# Exploring a minibinder's interface

The starting design is a 90-residue minibinder that lays a helix and two strands against a mostly β-sheet surface of its target, a DUF2195 domain-containing protein from Bordetella flabilis. Every structure and binding effect here is computed, not measured.

Target: MAALVALAPGSAHAAPVAPLTLDNPLQACLAIRPGLRTTTGGMLLQDIALDVNKPVGACGCTSAMLDYRAEVVLEGGRRSALQQGRFGATSSGTRTLTLASDTRLVGDRPIALSLHCAPAD

Starting design: GLTEKDIVEVIKKNLKNKDDVTFFMTFSLLEDGEIKSVAVKLNLKATDKEFKKAKKKVKKFFKKSKGFKKIMKEADLRIKAIKKVRKELQ

Here is the predicted structure of the unmutated complex.
Amino acid sequence: MAALVALAPGSAHAAPVAPLTLDNPLQACLAIRPGLRTTTGGMLLQDIALDVNKPVGACGCTSAMLDYRAEVVLEGGRRSALQQGRFGATSSGTRTLTLASDTRLVGDRPIALSLHCAPAD
Amino acid sequence: GLTEKDIVEVIKKNLKNKDDVTFFMTFSLLEDGEIKSVAVKLNLKATDKEFKKAKKKVKKFFKKSKGFKKIMKEADLRIKAIKKVRKELQ
């Protein structure tokens, strides 16, 4: 009896995560590492761990914010845009980024996540 | 499906990282085997004029798409969620 309950929840959590390619041209200033990927209301969310070593101004940015772009990688290597967003990059910590407004646009296909400087405010 | 509560939750996660949140509403639709996507930059303090402009851009981009009604309903829902978060922060 007791053994049956322990199996179901843990097994679902161990499922493979679709590949995530990170393109970080700001490596001299900060590092990013993928964390947990979750779904909220059909939206696909990705935690990233942000490690800030230098202000992004040292990398040529004119804003303390960064922009990101998420794309799904299709057959043949072609990419389709899923989501753009913006997050603060002045301190280390976890950010939760939206990768897609609907997980059905992605399925189990690879996702490419790229960062770039945000325009000045 | 997607609810106002879900969108509010995601907006609030973004707010934890910044005082003045500029973010994108990105709308995506599968059409003829391709994903079509448009993003509109918004601020949490966006005016009704800015919301109207954002909806107009989304409308123009998807006007002839099979999923047009779904997209415009989603746009209204996201604007409603932004306004709700703004009220909760007062």

The binder's first helix rests on target Thr40, Gly41, Met43, Leu45 and Thr96. Its first strand follows target Leu82 through Arg86, and its second reaches target Ser80 and Leu105. Each mutant is built from and compared with the template, the best binder so far.

## The first helix and the strands

Problem: Lys13→Tyr replaces a helix residue resting on target Thr96. Mutant and template bind about equally: true or false?

Solution: False; predicted binding is far worse. No reliable pose emerges, so we can only suspect that the rigid ring fits poorly.

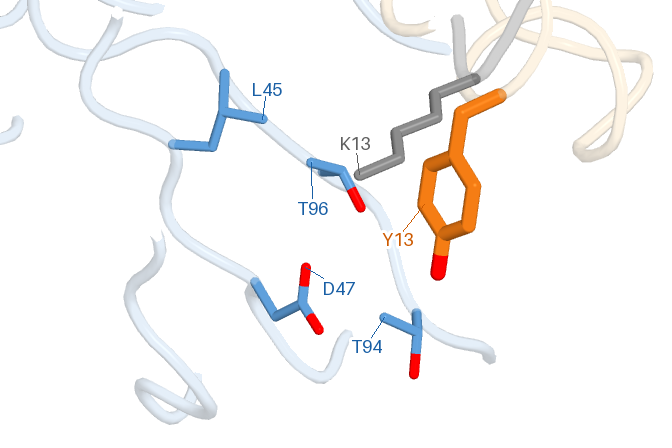
Lys13→Tyr near target Leu45 and Thr96, with the old side chain gray, the new one orange and target residues blue. In every panel, a dashed line is a polar contact in that particular model; only those that persist from model to model count as bonds in the text.

Problem: Met25→Tyr changes a first-strand residue with no stable target contact. Does the mutant hold on more tightly?

Solution: Yes, in the prediction, and it becomes the template. Tyr25 meets target Gln83 and binder Thr26 gains target Leu82, suggesting a more snugly seated strand.

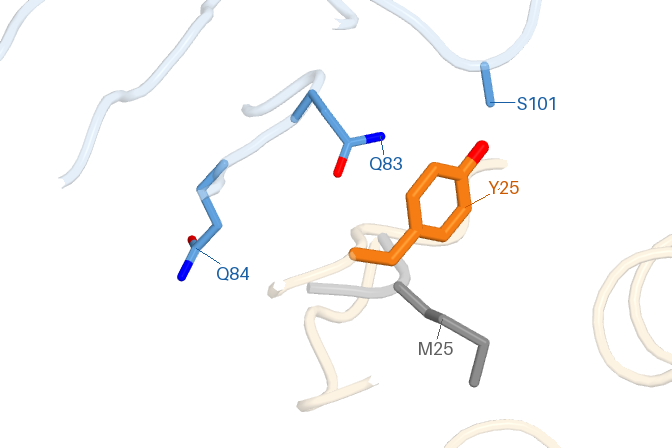
Met25→Tyr near target Gln83, Gln84 and Ser101.

Problem: In the first strand, Phe24 lies against target Gln84 and Arg86, while Ser28 grazes target Ala81, Leu82, Ser101 and Leu105. Would you regret ordering Phe24→Ile with Ser28→Pro?

Solution: Probably; computed binding falls sharply. Both new residues touch the target, but binder Tyr25 loses its packing and Thr26 its backbone hydrogen bond with target Gln83. Proline may distort the strand, though either substitution could be responsible.

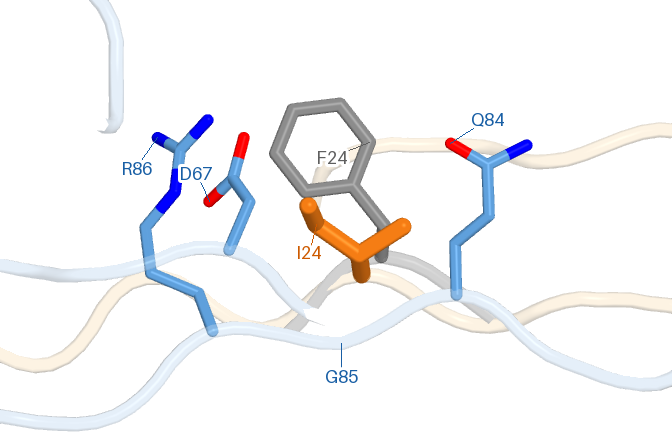
Phe24→Ile near target Gln84, Gly85 and Arg86.

Problem: Second-strand Ile35 sits against target Ser80 and Leu105. Does Ile35→Leu make a better binder?

Solution: No, it is predicted to make a worse one. Leucine keeps both partners and adds target Leu82, so contacts do not explain the loss. Isoleucine's greater preference for strands may matter.

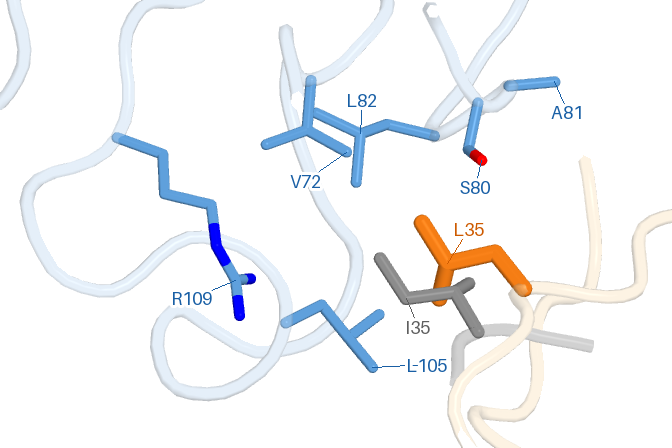
Ile35→Leu near target Ser80, Leu82 and Leu105.

Problem: In the first helix, Asp6 touches target Thr40 and Gly41, and Ile7 brushes target Met43. Evaluate Asp6→His with Ile7→Ala: better, worse or equivalent?

Solution: Worse, as modelled. Those contacts persist, but others disappear, including binder Asn17's hydrogen bond to target Thr94. The pair may shift how the binder sits.

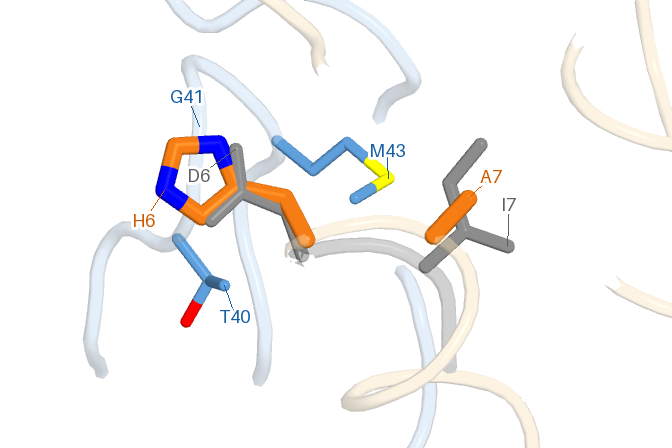
Asp6→His and Ile7→Ala near target Thr40, Gly41 and Met43.

## The loop and the first strand

Problem: Loop residue Lys18 has no lasting target contact. Is it true that Lys18→Asp leaves binding unaffected?

Solution: Yes, predicted binding is essentially unaffected, and the template stays. Asp18 hydrogen-bonds to the backbone of target Gly88, perhaps merely replacing a bond to water.

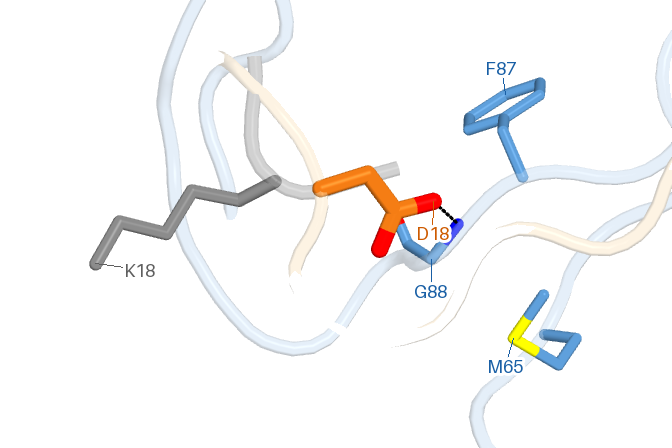
Lys18→Asp near target Met65, Phe87 and Gly88.

Problem: Asp20→Tyr changes a loop residue skimming target Gly88, and Tyr25→His changes the ring against target Gln83. This mutant and the template bind about equally: true or false?

Solution: False; the mutant is expected to bind far worse. Without a dependable pose, the cause cannot be traced to either substitution.

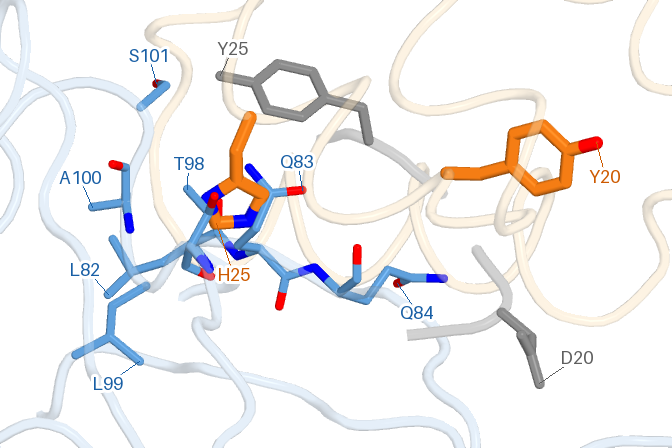
Tyr25→His and Asp20→Tyr, overlaid on the template's pose, with target Leu82, Gln83 and Gln84.

Problem: Binder Phe24 contacts target Gln84 and Arg86; Thr26 contacts target Leu82 and Gln83, bonding to the latter through its backbone. Does Phe24→Ala with Thr26→Pro tighten the grip?

Solution: Seemingly not; the modelled grip loosens greatly. Ala24 loses target Arg86, and Pro26, lacking an amide hydrogen, loses the backbone bond. Both losses plausibly contribute.

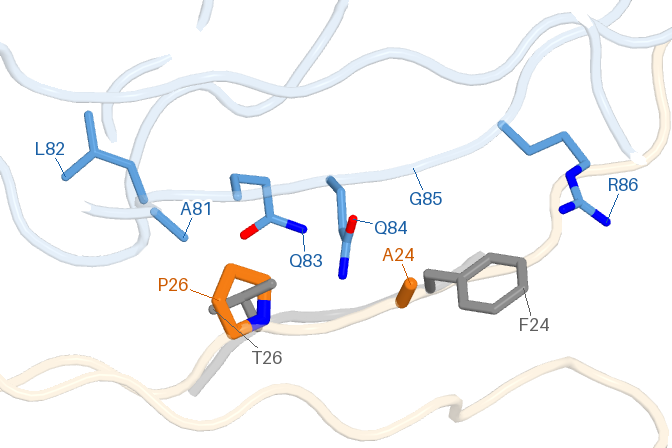
Thr26→Pro and Phe24→Ala along target Ala81 through Arg86.

Problem: Loop residue Thr22 only grazes target Arg86. Would Thr22→Ile be an order to regret?

Solution: Probably; predicted binding is much worse, with no convincing pose. So faint a contact does not explain this, though the hydroxyl might help shape the loop.

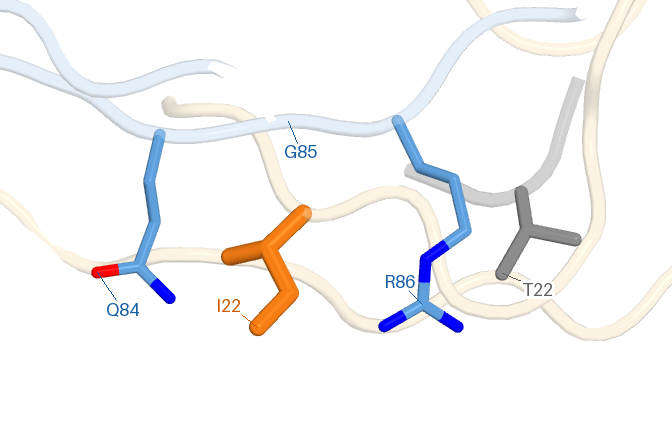
Thr22→Ile, overlaid on the template's pose, near target Gln84, Gly85 and Arg86.

## Across the helix, loop and sheet

Problem: Binder Ile7 lightly touches target Met43, as Asp20 does target Gly88. Does Ile7→Ala with Asp20→Gln make a better binder?

Solution: Yes, by prediction, and both enter the template. Ala7 has no regular contact, and Gln20 skims target Arg86 through Gly88. Binder Glu9 now meets target Thr40, while Lys13 and Asn14 hydrogen-bond to target Thr40 and Thr98, respectively. Some packing disappears, including Tyr25's. The helix seems to resettle, but neither substitution can take sole credit.

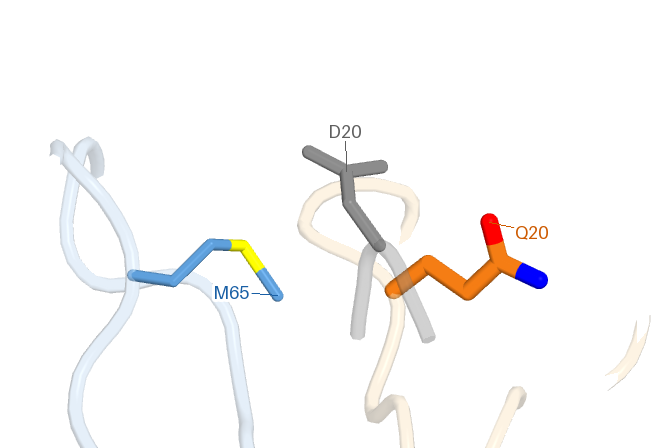
Asp20→Gln with target Met65.

Problem: Binder Lys13 hydrogen-bonds to target Thr40, and Ile35 rests on target Ser80 and Leu105. Evaluate Lys13→Arg with Ile35→Tyr: better, worse or equivalent?

Solution: Equivalent in computed binding, so the template stays. Arg13 bonds to target Thr38 and lies against Leu45 and Thr96. Tyr35 adds target Val72 and Leu74, plus hydrogen bonds to Arg109 and the Leu105 backbone. The cost of immobilizing larger side chains may cancel these gains.

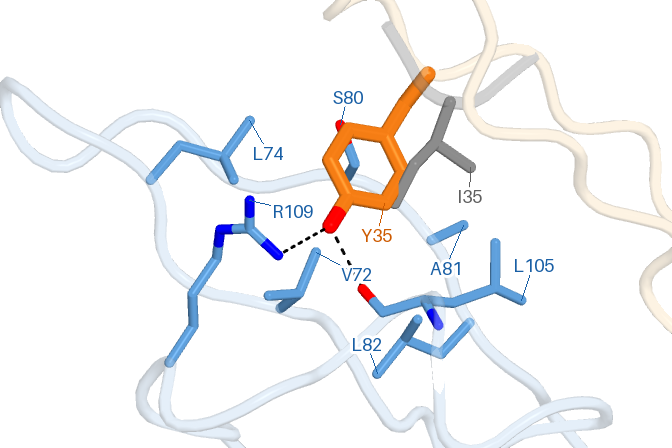
Ile35→Tyr near target Val72, Leu74, Leu105 and Arg109.

Problem: Helix residue Asn14 hydrogen-bonds to target Thr96 and Thr98, while binder Gln20 skims target Arg86 through Gly88. Is it true that Asn14→His with Gln20→Val leaves binding unaffected?

Solution: No, predicted binding drops. His14 keeps only the Thr98 bond, and Val20 presses against target Phe87. Binder Asp19 loses target Gly88 and Ser91, suggesting a disturbed loop.

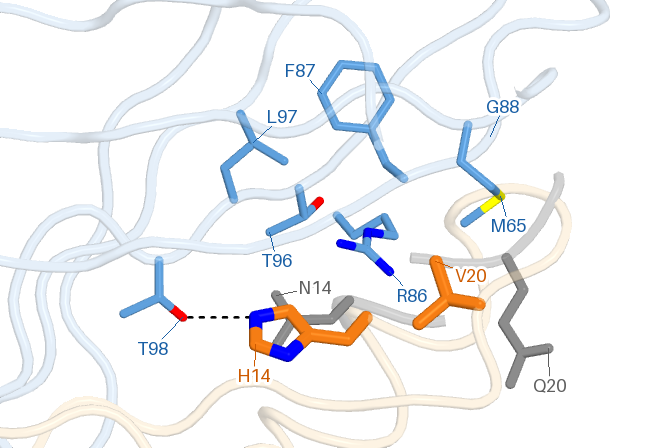
Gln20→Val and Asn14→His near target Phe87, Gly88, Thr96 and Thr98.

Problem: Asn14→Ile replaces that same partner of target Thr96 and Thr98, while Thr26→Asn changes the strand residue against target Leu82 and Gln83. Mutant and template bind about equally: true or false?

Solution: False; the mutant is predicted to bind better and becomes the template. Ile14 leans on target Thr98. Asn26 keeps the packing and the backbone bond to target Gln83, and bonds to the Gln84 backbone. Nonpolar contact with threonine's methyl group, the amide's longer reach, or both may help.

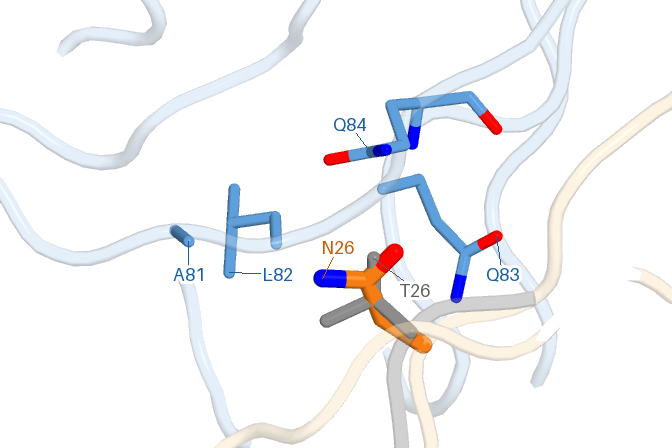
Thr26→Asn along target Ala81 through Gln84.

Problem: Binder Gln20 now rests on target Phe87, and Ile35 on target Ser80 and Leu105. Does Gln20→Asp with Ile35→Glu hold the target more tightly?

Solution: Seemingly not; the computed hold is far weaker. Both trade packing for hydrogen bonds, Asp20 to target Gly88 and Glu35 to target Ser80. A charge probably suits the greasy patch around target Leu105 poorly, though its effect is not isolated.

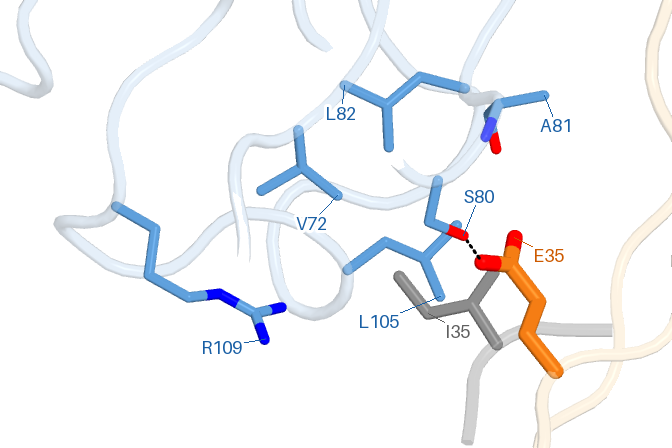
Ile35→Glu near target Val72, Ser80 and Leu105.

Problem: Loop residue Asn17 hydrogen-bonds to the backbone of target Thr94 and touches target Arg95. Would you regret ordering Asn17→Leu?

Solution: Probably; modelled binding gets far worse. Leucine touches both partners but its side chain cannot hydrogen-bond, which suggests that the amide anchors the loop.

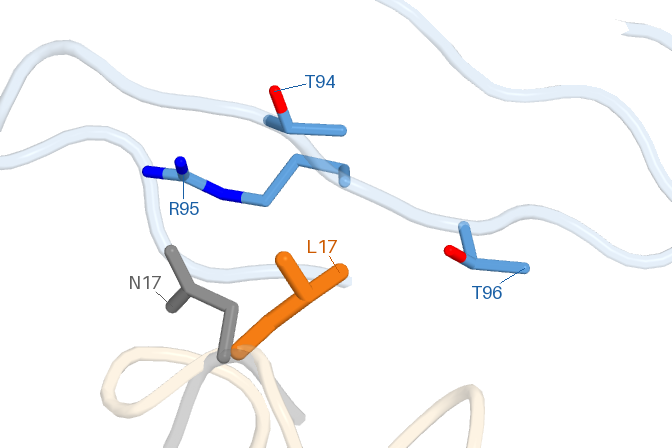
Asn17→Leu near target Thr94, Arg95 and Thr96.

## The rim and the center

Problem: Near the binder's N-terminus, Leu2 brushes target Gly41; second-strand Glu34 has no persistent partner. Does Leu2→Ile with Glu34→Ile make a better binder?

Solution: No, the prediction is a far worse one. The mutant finds no trustworthy pose, and the sparse original contacts offer no explanation.

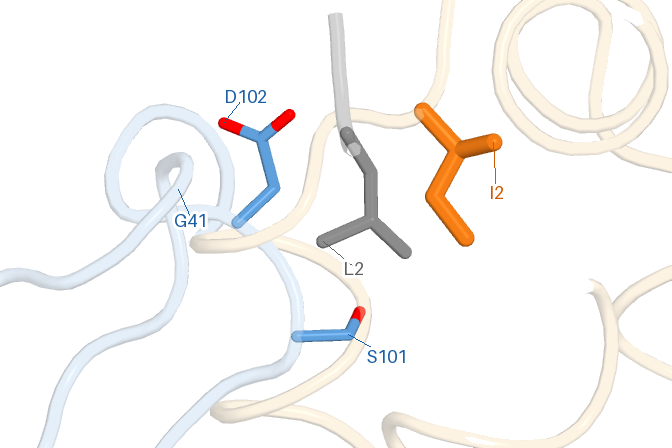
Leu2→Ile, overlaid on the template's pose, with target Gly41, Ser101 and Asp102.

Problem: Helix residue Val10 sits against target Thr40 and Met43, and binder Phe24 against target Gln84. Evaluate Val10→Asn with Phe24→Val: better, worse or equivalent?

Solution: Far worse in predicted binding. Val24 adds contacts with target Gln83 and Gly85, but Asn10 loses target Thr40 and binder Asn17 loses its bond to target Thr94. A polar group against methionine, the missing ring, or both may be responsible.

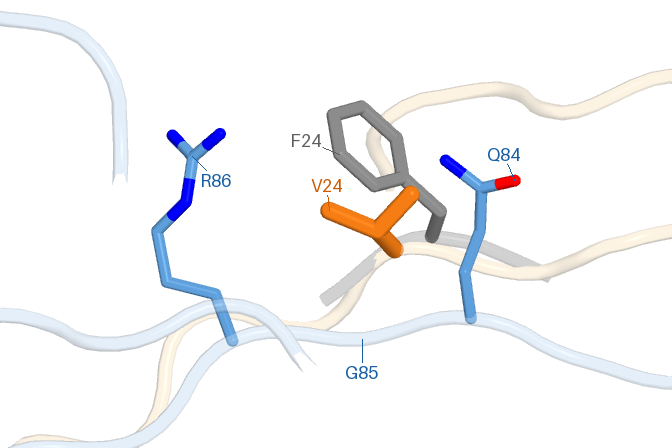
Phe24→Val near target Gln84, Gly85 and Arg86.

## The whole interface

The best design carries Ile7→Ala, Asn14→Ile, Asp20→Gln, Met25→Tyr and Thr26→Asn, and is predicted to bind far better than the start, with a confidently modelled interface.

Final design: GLTEKDAVEVIKKILKNKDQVTFFYNFSLLEDGEIKSVAVKLNLKATDKEFKKAKKKVKKFFKKSKGFKKIMKEADLRIKAIKKVRKELQ

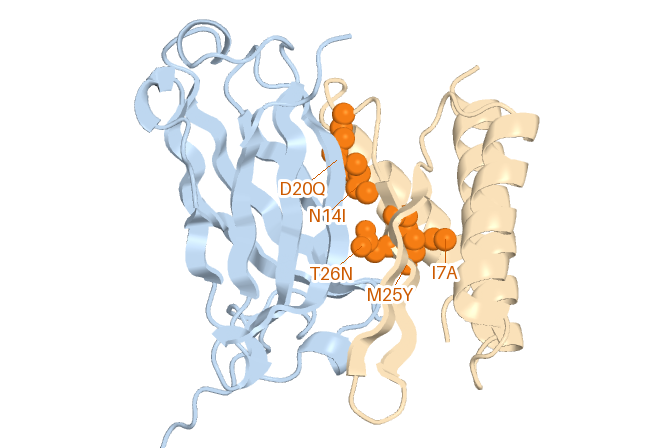
The final complex, with the target pale blue, the binder pale orange and substituted side chains as orange spheres.

The predictions favor a binder strand running along target Leu82 through Gln84, with Asn26 supplying hydrogen bonds and Phe24 packing alongside. Tyr25 is the only substitution that helps when tried alone, although its contact does not persist.

On the binder's helix, they favor nonpolar Val10 against target Met43, Ile14 against target Thr98, and a flexible, positive residue at position 13. The loop appears to need polar anchors: Asn17 for target Thr94, and Asp19 for target Gly88 and Ser91. Binder Ile35 suits the patch around target Leu105, where even leucine does worse.

The predictions argue against tyrosine at binder position 13 and greasy replacements for Asn17 or Thr22. Less certainly, because these come in paired substitutions, they disfavor first-strand prolines, smaller residues at 24 and a negative charge at 35. Extra contacts alone do not reliably improve predicted binding.